Side-chain edits in a minibinder against the putative ribosomal N-acetyltransferase YdaF

The chemical problem at this site was to cover small nonpolar patches scattered among acidic side chains and loop backbone. Burying such patches can pay, provided that nearby charges and polar groups keep either water or a partner. The target was the putative ribosomal N-acetyltransferase YdaF from Actinomycetes, and the binder had 76 residues. All structures and binding effects described here, however plausible, were computed rather than measured.

Target sequence: MDTLADGVVTLVRWRPDHRDVQVETVVGSLDHLAAWMPWAIDGYDQAKGDEFLARAAAQWESGEEYNYAIYSPDAELAGSCGLMRREDGWEIGYWLAKSQTGKGYVTRASALLVALAWRLGASQVLIKHDARNVRSGAVPERLGFARAGEEKAEGRLPSACSGVNVVWRLERAG

Starting binder sequence: MSGKQRRHIARAVEEIRKINPEAADEVLRKLLAAPDAEQMSIVKKVAEKYGFDLKATKKLKKLMVYILRARALERQ

Structure prediction before any mutation:
Amino acid sequence: MDTLADGVVTLVRWRPDHRDVQVETVVGSLDHLAAWMPWAIDGYDQAKGDEFLARAAAQWESGEEYNYAIYSPDAELAGSCGLMRREDGWEIGYWLAKSQTGKGYVTRASALLVALAWRLGASQVLIKHDARNVRSGAVPERLGFARAGEEKAEGRLPSACSGVNVVWRLERAG
Amino acid sequence: MSGKQRRHIARAVEEIRKINPEAADEVLRKLLAAPDAEQMSIVKKVAEKYGFDLKATKKLKKLMVYILRARALERQ
């Protein structure tokens, strides 16, 4: 499970030695990411990259989250995705570098993570996005998730967000 | 390993060989032998040993990703 692939994208477990490429990718898309992601609002640097990678390693060992680097077909770092444990199953989260959007990478990565969630014995998977983030909402729709409600976002609100999250659910068949 | 994956790996190795034939042989051998967890460390060590700049190191990382992809597809 350290590496997942579908012939187009490759998901590689984040490790501490990814720090430089991870930070470079976030910084290169910072205006784009800060508009939607609370963790990017105040900028990004090597210390924040080290904190993310250390947290990702600990969460992998505990089984609370499985976070992956997304590599494009031509082996460029495209973004990040993860499977996050919840009481009734798993939630998928993701982000892409600005230059890597619009190519179907998150949909493919999410499909791989859904398959992983079923392998881990889950009965459901969630995807959540801010109501204004229409592009992010297209992902669960394409994957056959059903709308399951809305919830108020907590914490600091990025500049593009409404503060209302749309919740999507996919239930395991049979 | 499929023929398509073999071709991706071969092309990536040739790009590195154009820069440094010894580095290409060493990195391929080490990446093929090592578990996924050690792959990035091997790239860094080879890049440092042979003095690769950022562009050349990117070619090593490309080879690494193709090997990881091929392994994942074999397992699935």
């Amino acid at each position: 499970m350290d590496t997942l692939a579908d012939g187009v994208v490759t998901l590689v477990r984040w490790r501490p030695d990814h720090r430089d490429v991870q930070v470079e990718t976030v910084v290169g898309s910072l205006d784009h990411l800060a508009a939607w992601m609370p963790w990017a609002i105040d900028g990004y640097d090597q210390a924040k990259g080290d904190e993310f990678l250390a947290r990702a390693a600990a969460q992998w060992e505990s089984g609370e989250e499985y976070n992956y680097a997304i590599y494009s077909p031509d082996a460029e770092l495209a973004g990040s995705c993860g499977l996050m444990r919840r009481e009734d199953g798993w939630e998928i989260g993701y982000w892409l570098a600005k230059s890597q959007t619009g190519k179907g990478y998150v949909t493919r990565a999410s499909a791989l993570l859904v398959a992983l969630a079923w392998r881990l014995g889950a009965s459901q998977v969630l995807i959540k996005h801010d109501a204004r983030n229409v592009r992010s909402g297209a992902v669960p729709e394409r994957l056959g998730f059903a709308r399951a409600g809305e919830e108020k976002a907590e914490g600091r609100l990025p500049s593009a967000c409404s503060g209302v999250n749309v919740v999507w659910r996919l239930e395991r068949a049979g | 390993m499929s023929g398509k994956q073999r071709r991706h790996i071969a092309r990536a190795v040739e790009e590195i060989r154009k820069i440094n034939p010894e580095a290409a042989d060493e990195v391929l051998r080490k990446l093929l032998a090592a578990p996924d967890a050690e792959q990035m460390s091997i790239v860094k060590k080879v890049a440092e040993k042979y003095g690769f700049d950022l562009k050349a190191t990117k070619k090593l990382k490309k080879l690494m990703v193709y090997i990881l992809r091929a392994r994942a597809l074999e397992r699935q």

In the starting model, binder helix 3 placed D36 at target T3, and M40 and K44 at target D17. Binder helix 4 crossed the target's strand residues T3, L4, A5, T10, V12 and Y71 and met the loop from S72 to A75. Edits always refer to binder positions, and each variant was made from, and compared with, the best design so far.

1. Variant D36E+A37E+M40L+V65L had a far lower predicted affinity than the starting design. Both new glutamates lay near target D2, where repulsion may have offset the added contacts of E36 around target T3. Binder L40 lost the methionine's contact with target H18. Binder L65 reached target T10, while binder R69 lost its hold on that threonine and binder L68 left target V12. No edit could be blamed individually, and none was kept.

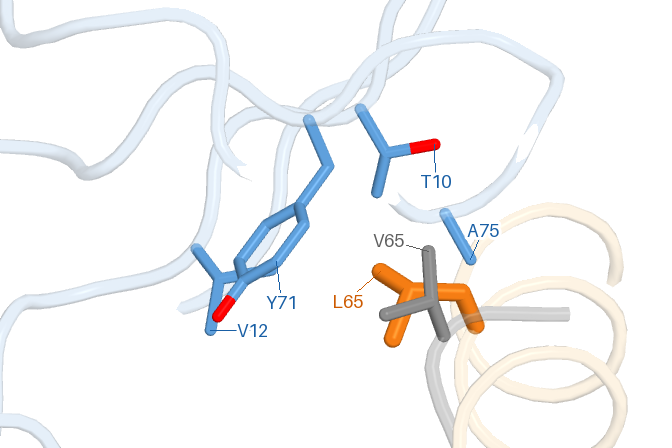
V65L beside target T10, V12, Y71 and A75, with the old side chain in gray, the new one in orange and target residues in blue. Only one of the repeated predictions is pictured each time, with dashes for its possible hydrogen bonds; a bond that most other predictions lack is treated as absent in the text.

2. After S41Q+K62R+V65N+L68Y, the binder showed a large loss in predicted affinity. No reliable bound arrangement emerged, so the new contacts could not be read. Binder V65 had rested on target Y71 and A75, and binder L68 on target V12. Making the first polar and the second bulky may have spoiled this nonpolar fit.

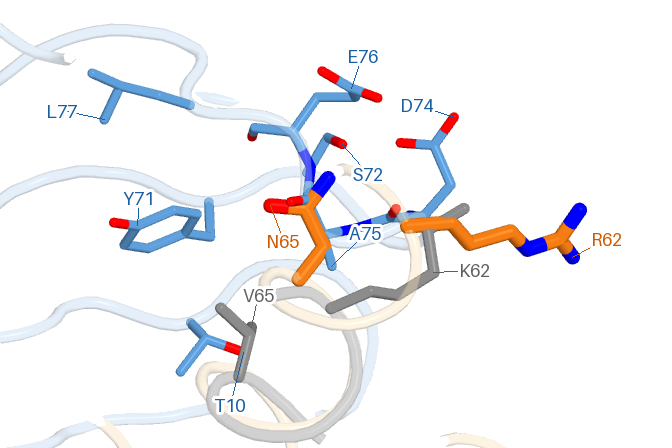
V65N and K62R superimposed on the earlier design's pose, near target T10, Y71, D74, A75 and E76.

3. K58R was predicted to improve binding. The lysine, on binder helix 4, had made no lasting contact with the target, whereas the arginine formed a salt bridge with target E24. Its longer reach and broad guanidinium group plausibly made the carboxylate easier to engage. This variant became the best design so far.

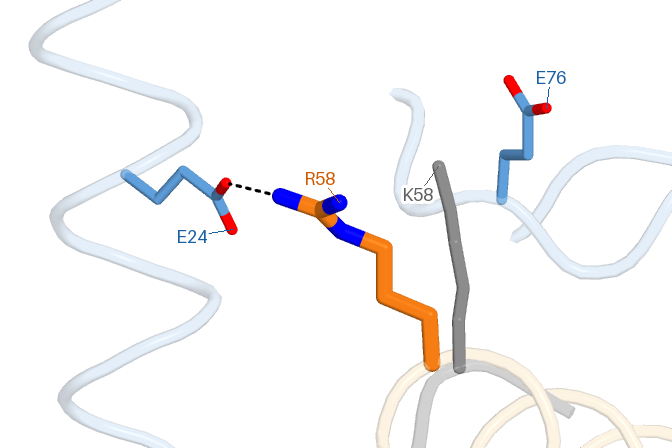
K58R with target E24 and E76.

4. A37S, when placed in the best design so far, left predicted binding about where it was. Alanine and serine both merely grazed target R15 from binder helix 3, and the added hydroxyl found no evident partner. The edit was not adopted at this step.

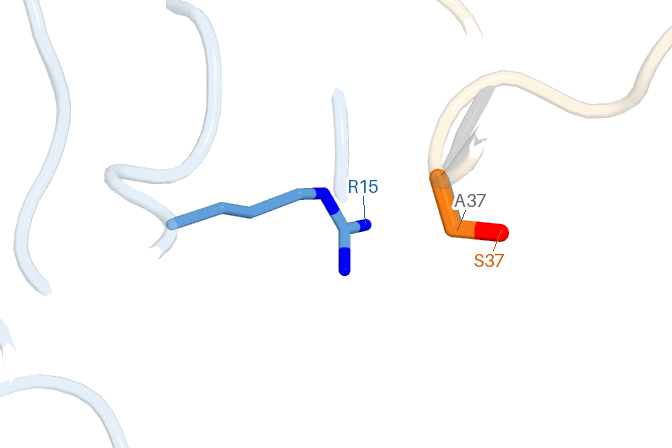
A37S with target R15.

5. Predicted affinity following H8K+A37S+K61I+A72E turned out higher. Binder K8, on helix 1, hydrogen-bonded to the backbone of target P73, where the histidine had made no stable contact. Binder I61 packed against target V21 and Y71, a nonpolar patch that the lysine had hardly used. Binder E72 kept the alanine's contacts with target T3 and L4 and extended to A5, while S37 stayed marginal. The unedited binder L54 settled onto target D20, V21 and E24, although helix 3 gave up hydrogen bonds at target T3 and D17. Broader packing along helix 4 may explain the gain, but credit could not be assigned to one edit. All four were carried forward in the new best design so far.

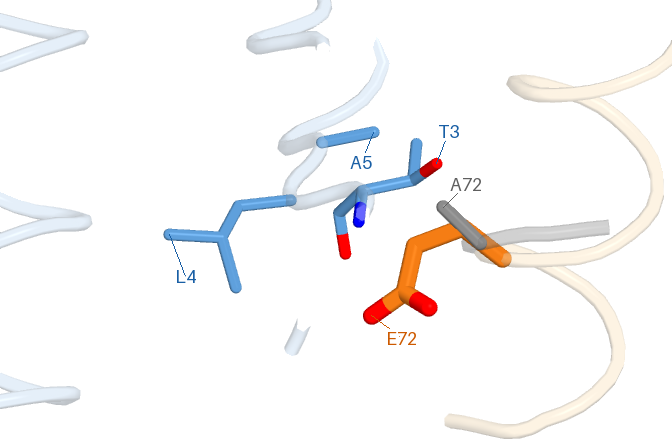
A72E with target T3, L4 and A5.

6. Variant K8R+K44F+Y66W+E72M had a much lower computed affinity than the best design so far. Binder R8 no longer bonded to the backbone of target P73. Binder F44 packed on target D17 and H18 but could not replace the lysine's salt bridge to D17. Binder W66 lost the tyrosine's hydrogen bond to the backbone of target D74, and M72 lost target L4. Trading polar partners for bulk probably contributed to the loss.

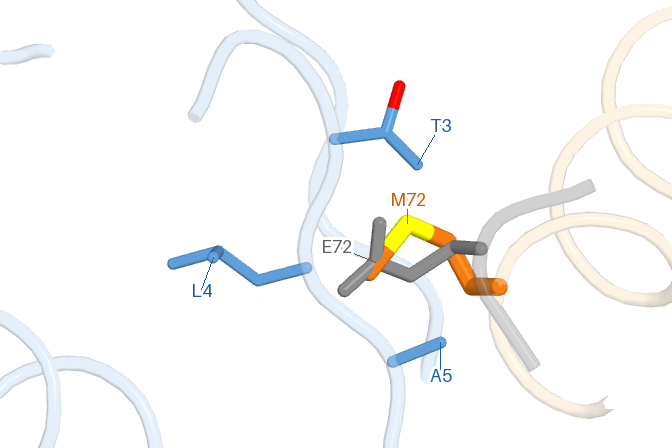
E72M with target T3, L4 and A5.

7. After V65L alone, the binder showed a large drop in predicted affinity. The leucine touched the same target residues as the valine, T10, Y71 and A75, but the binder shifted. Binder R58 gained a salt bridge with target E76, while binder K8 lost target P73 and binder L54 came off target D20 and V21. A single extra carbon and a different branch point apparently sufficed to disturb the fit, which suggested that this edit had also hurt variant 1.

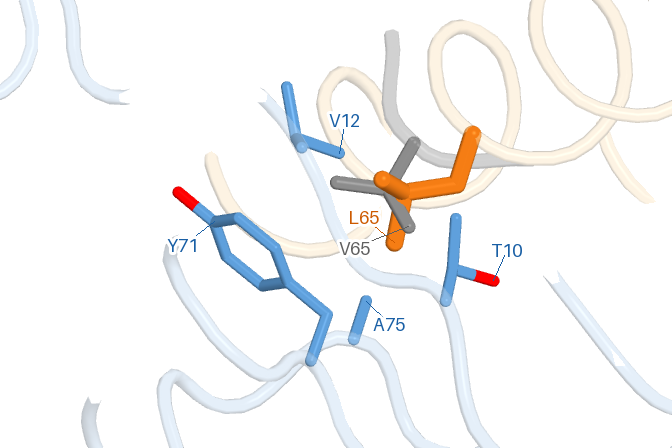
V65L with target T10, V12, Y71 and A75.

8. S37E+K44Y+L54Y+Q76A was predicted to impair binding severely. Binder E37 brought negative charge close to target D2, and Y44 gave up the salt bridge with target D17. Binder Y54 hydrogen-bonded to target E24 but lost the leucine's packing on D20 and V21, and binder R58 lost its salt bridge to that same E24. At the binder's C terminus, A76 could not retain the glutamine's bond to the backbone of target A5. Any of these changes could have contributed.

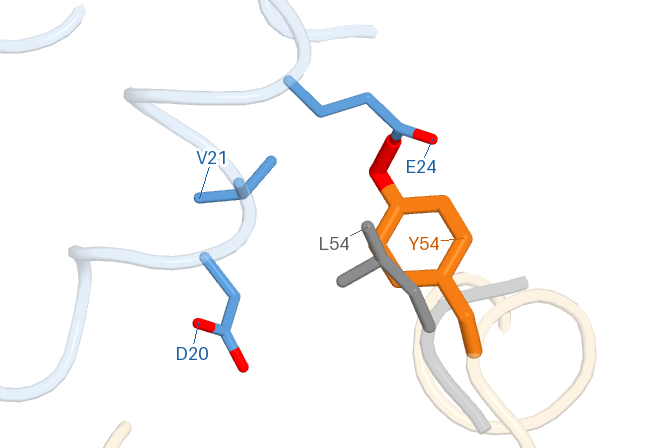
L54Y with target D20, V21 and E24.

9. S37T, introduced into the best design so far, left modelled binding essentially where it was. The threonine brushed target D2 as well as R15 without engaging either. Small neutral residues seemed interchangeable at this edge of the interface, and the serine was retained.

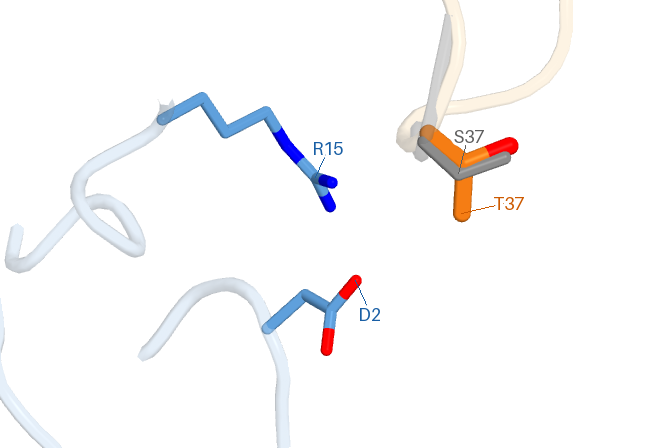
S37T with target D2 and R15.

10. Predicted affinity following S37D+M40F+K44F+K62N turned out lower. Binder F40 lay on target V12, R15 and H18, whereas the methionine had covered D17 and H18. Binder F44 still touched target D17 but had no charge to pair with it. Binder D37 remained peripheral, and N62 kept the contact with target A75. The missing salt bridge was a plausible cause, though it was not tested separately.

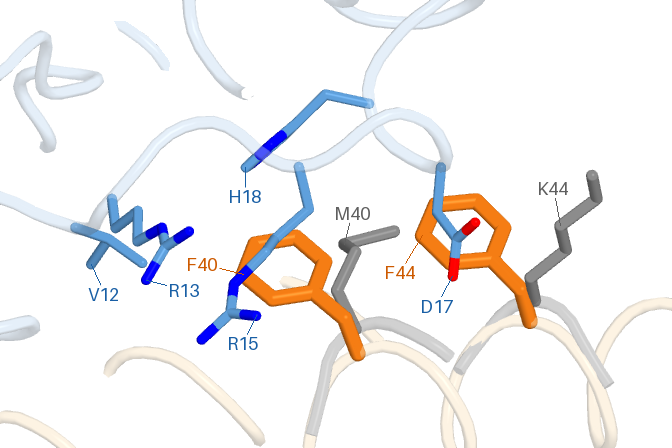
M40F and K44F with target V12, R13, R15, D17 and H18.

11. Variant K4E had a predicted affinity similar to that of the best design so far. Neither side chain at this position on binder helix 1 made a persistent contact with the target. The charge reversal was probably too distant from the acidic surface to matter, and it was not kept.

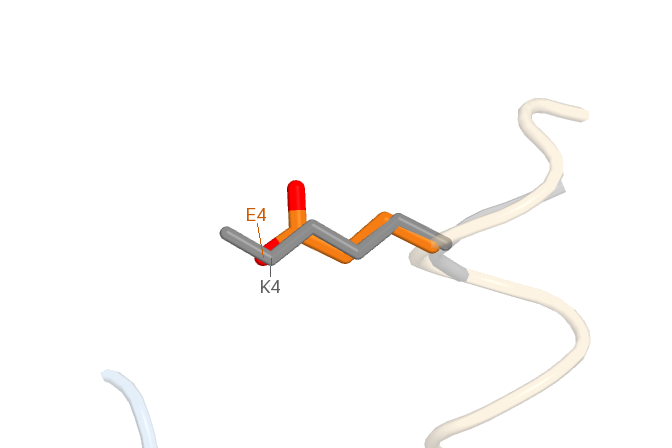
K4E, with no target residue close enough to be drawn.

12. After K62F, the binder showed a loss in computed affinity. The ring kept the lysine's contact with target A75 and added one with E76. This loop carries the acids D74 and E76, so a flexible cation may have suited it better than an aromatic ring, even without a direct salt bridge. More contact did not mean better predicted binding.

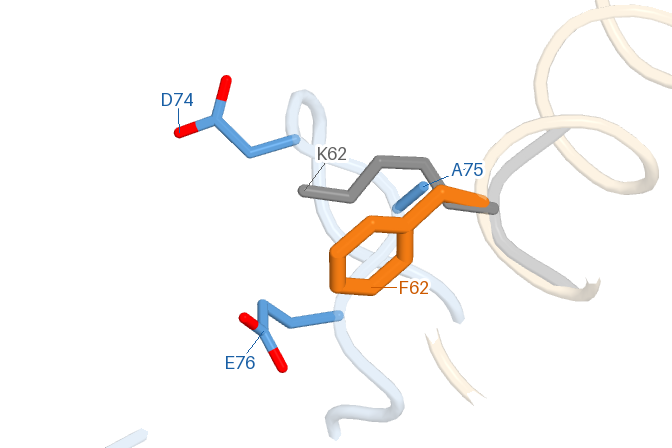
K62F with target D74, A75 and E76.

13. D36E+M40F+L54P+R58K was predicted to weaken binding. Binder E36 hydrogen-bonded to target T3 but approached the like charge of D2, and F40 touched the same target residues as the methionine. Binder P54 lost the leucine's packing and, as a proline, may have disturbed helix 4. Binder K58 still paired with target E24, showing that lysine could also make this bridge. Binder positions 54, 58 and 61 all lost contact with target V21, which offered a likely explanation for the decline.

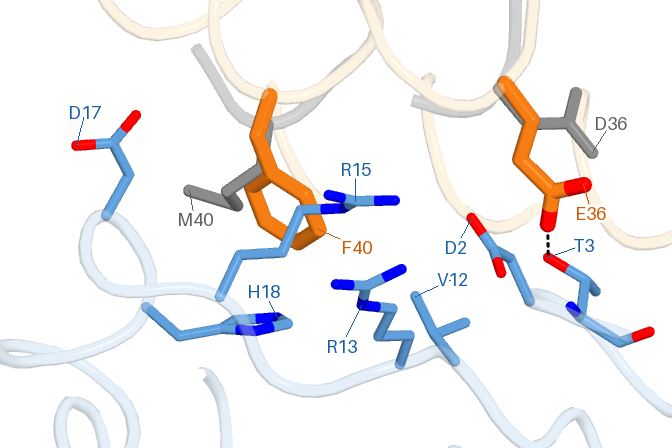
M40F and D36E with target D2, T3, V12, R15, D17 and H18.

14. R69K, placed in the best design so far, left predicted binding roughly unchanged. The arginine, on binder helix 4, had hydrogen-bonded to target T10 and to the backbone of S72 and P73. The lysine instead bonded to the backbone of target G7 and packed on G7 and T10. The neighboring loops apparently offered alternative partners for a long, positively charged donor. The arginine was retained.

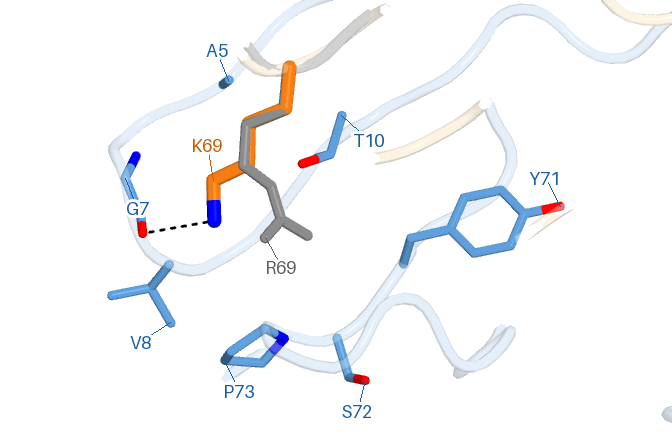
R69K with target G7, T10, S72 and P73.

15. Predicted affinity following I61T+K62R+R69K+Q76E turned out far lower. Binder T61 kept target Y71 but lost V21, and binder E76 lost the glutamine's bond to the backbone of target A5. Binder R62 gained a salt bridge with target E76 and a bond to the backbone of D74, yet these did not rescue the variant. K69 again reached target G7. Since R69K alone had been tolerated, the cost probably came from the other edits or from their combination.

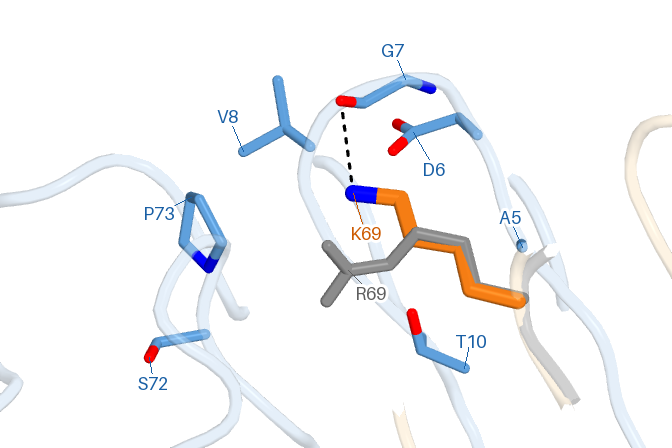
R69K with target A5, D6, G7, T10, S72 and P73.

16. Variant L68Y had a far lower modelled affinity than the best design so far. Leucine and tyrosine both packed on target V12, so the contacts did not explain the loss. A rigid ring with a polar tip may have fitted poorly against this small aliphatic strand residue, which would also be consistent with variant 2.

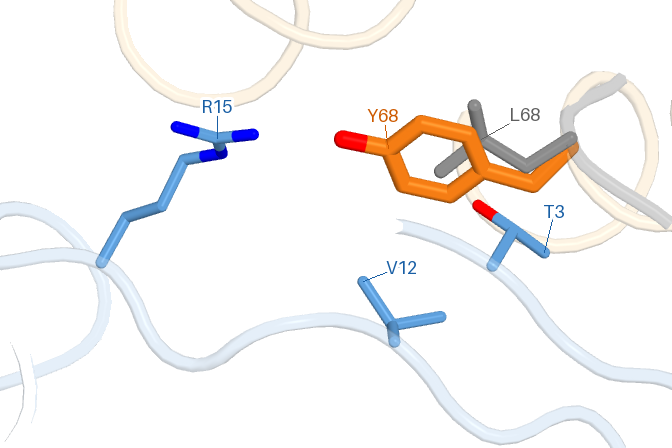
L68Y with target T3, V12 and R15.

17. After V65F, the binder showed a large loss in predicted affinity. The valine had nestled among target T10, Y71 and A75, whereas the phenylalanine variant could not be placed on the target with confidence. Together with V65L, this implied little spare room beneath this part of helix 4.

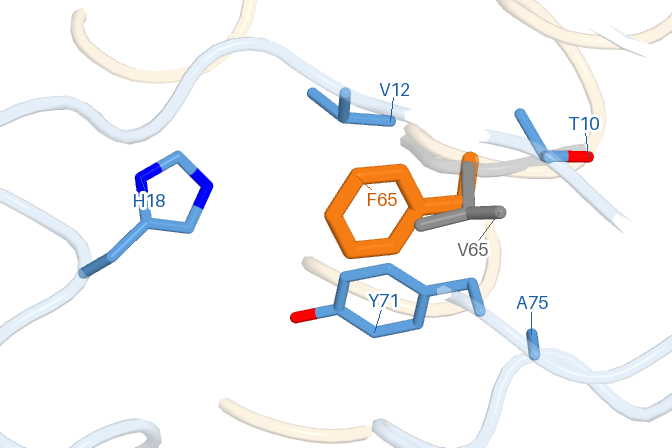
V65F with target T10, V12, H18, Y71 and A75.

18. M40Q+K44Y+V65D+Y66F was predicted to impair binding greatly. The model gave no dependable complex, so only the former contacts could guide interpretation. The edits removed the binder's charge partner for target D17 and the hydroxyl at binder position 66, beside target D74. They also made position 40 polar and put a carboxylate in place of the closely packed V65. Burying that charge would be costly, but its share of the loss was unknown.

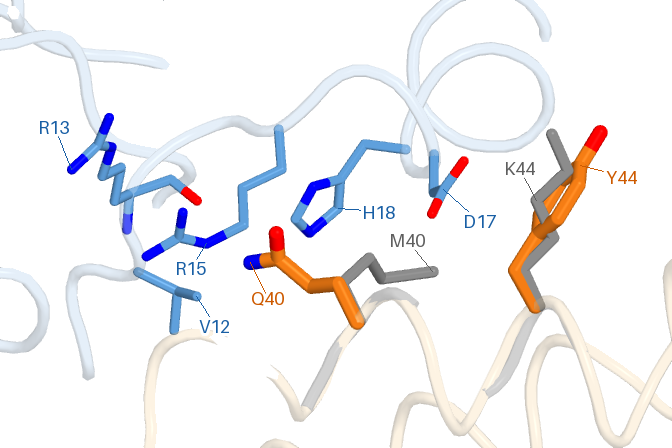
M40Q and K44Y superimposed on the earlier design's pose, near target V12, R15, D17 and H18.

The best design overall was variant 5, which carried H8K+A37S+K58R+K61I+A72E relative to the start. It was predicted to bind far better than the starting design, and its interface was modelled with confidence.

Final binder sequence: MSGKQRRKIARAVEEIRKINPEAADEVLRKLLAAPDSEQMSIVKKVAEKYGFDLKATRKLIKLMVYILRARELERQ

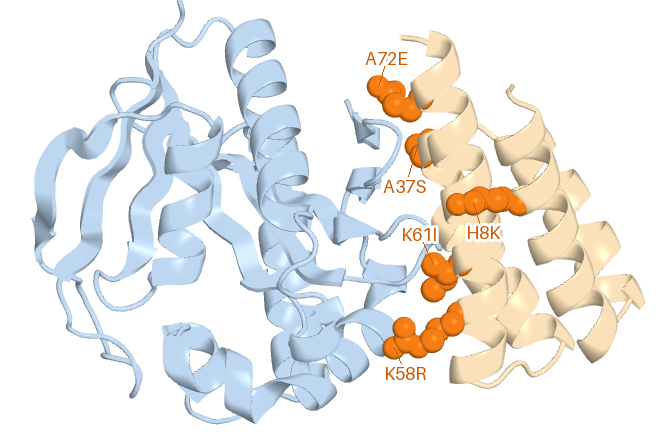
The whole final complex, with the target in pale blue, the binder in pale orange and side chains that differ from the start as orange spheres.

The predictions favored an interface carried by binder helix 4, with closely sized aliphatic side chains at its center. The clearest preferences were for V65 against target T10, Y71 and A75, and for L68 against target V12. Binder L54 and I61 extended this packing over target V21, and E72 and L73 covered the region around target A5, although none of these was edited alone.

Around that center, the predictions favored positive charges and hydrogen-bond donors. Binder R58, paired with target E24, gave the only gain traced to a single edit. Lysine was preferred to phenylalanine at binder position 62, and either arginine or lysine served at 69. Support was less direct for binder M40 on target D17 and H18, K44 paired with target D17, and K8, Y66 and Q76 bonded to target backbone. Binder position 37 accepted small neutral residues, and position 4 tolerated charge reversal.

On these predictions, the changes most clearly to avoid were larger side chains at binder positions 65 and 68 and an aromatic ring at 62. Polar residues at 65, added acids near target D2, loss of the charge at 44 and loss of packing on target V21 also accompanied weaker predicted binding, though only in combined edits.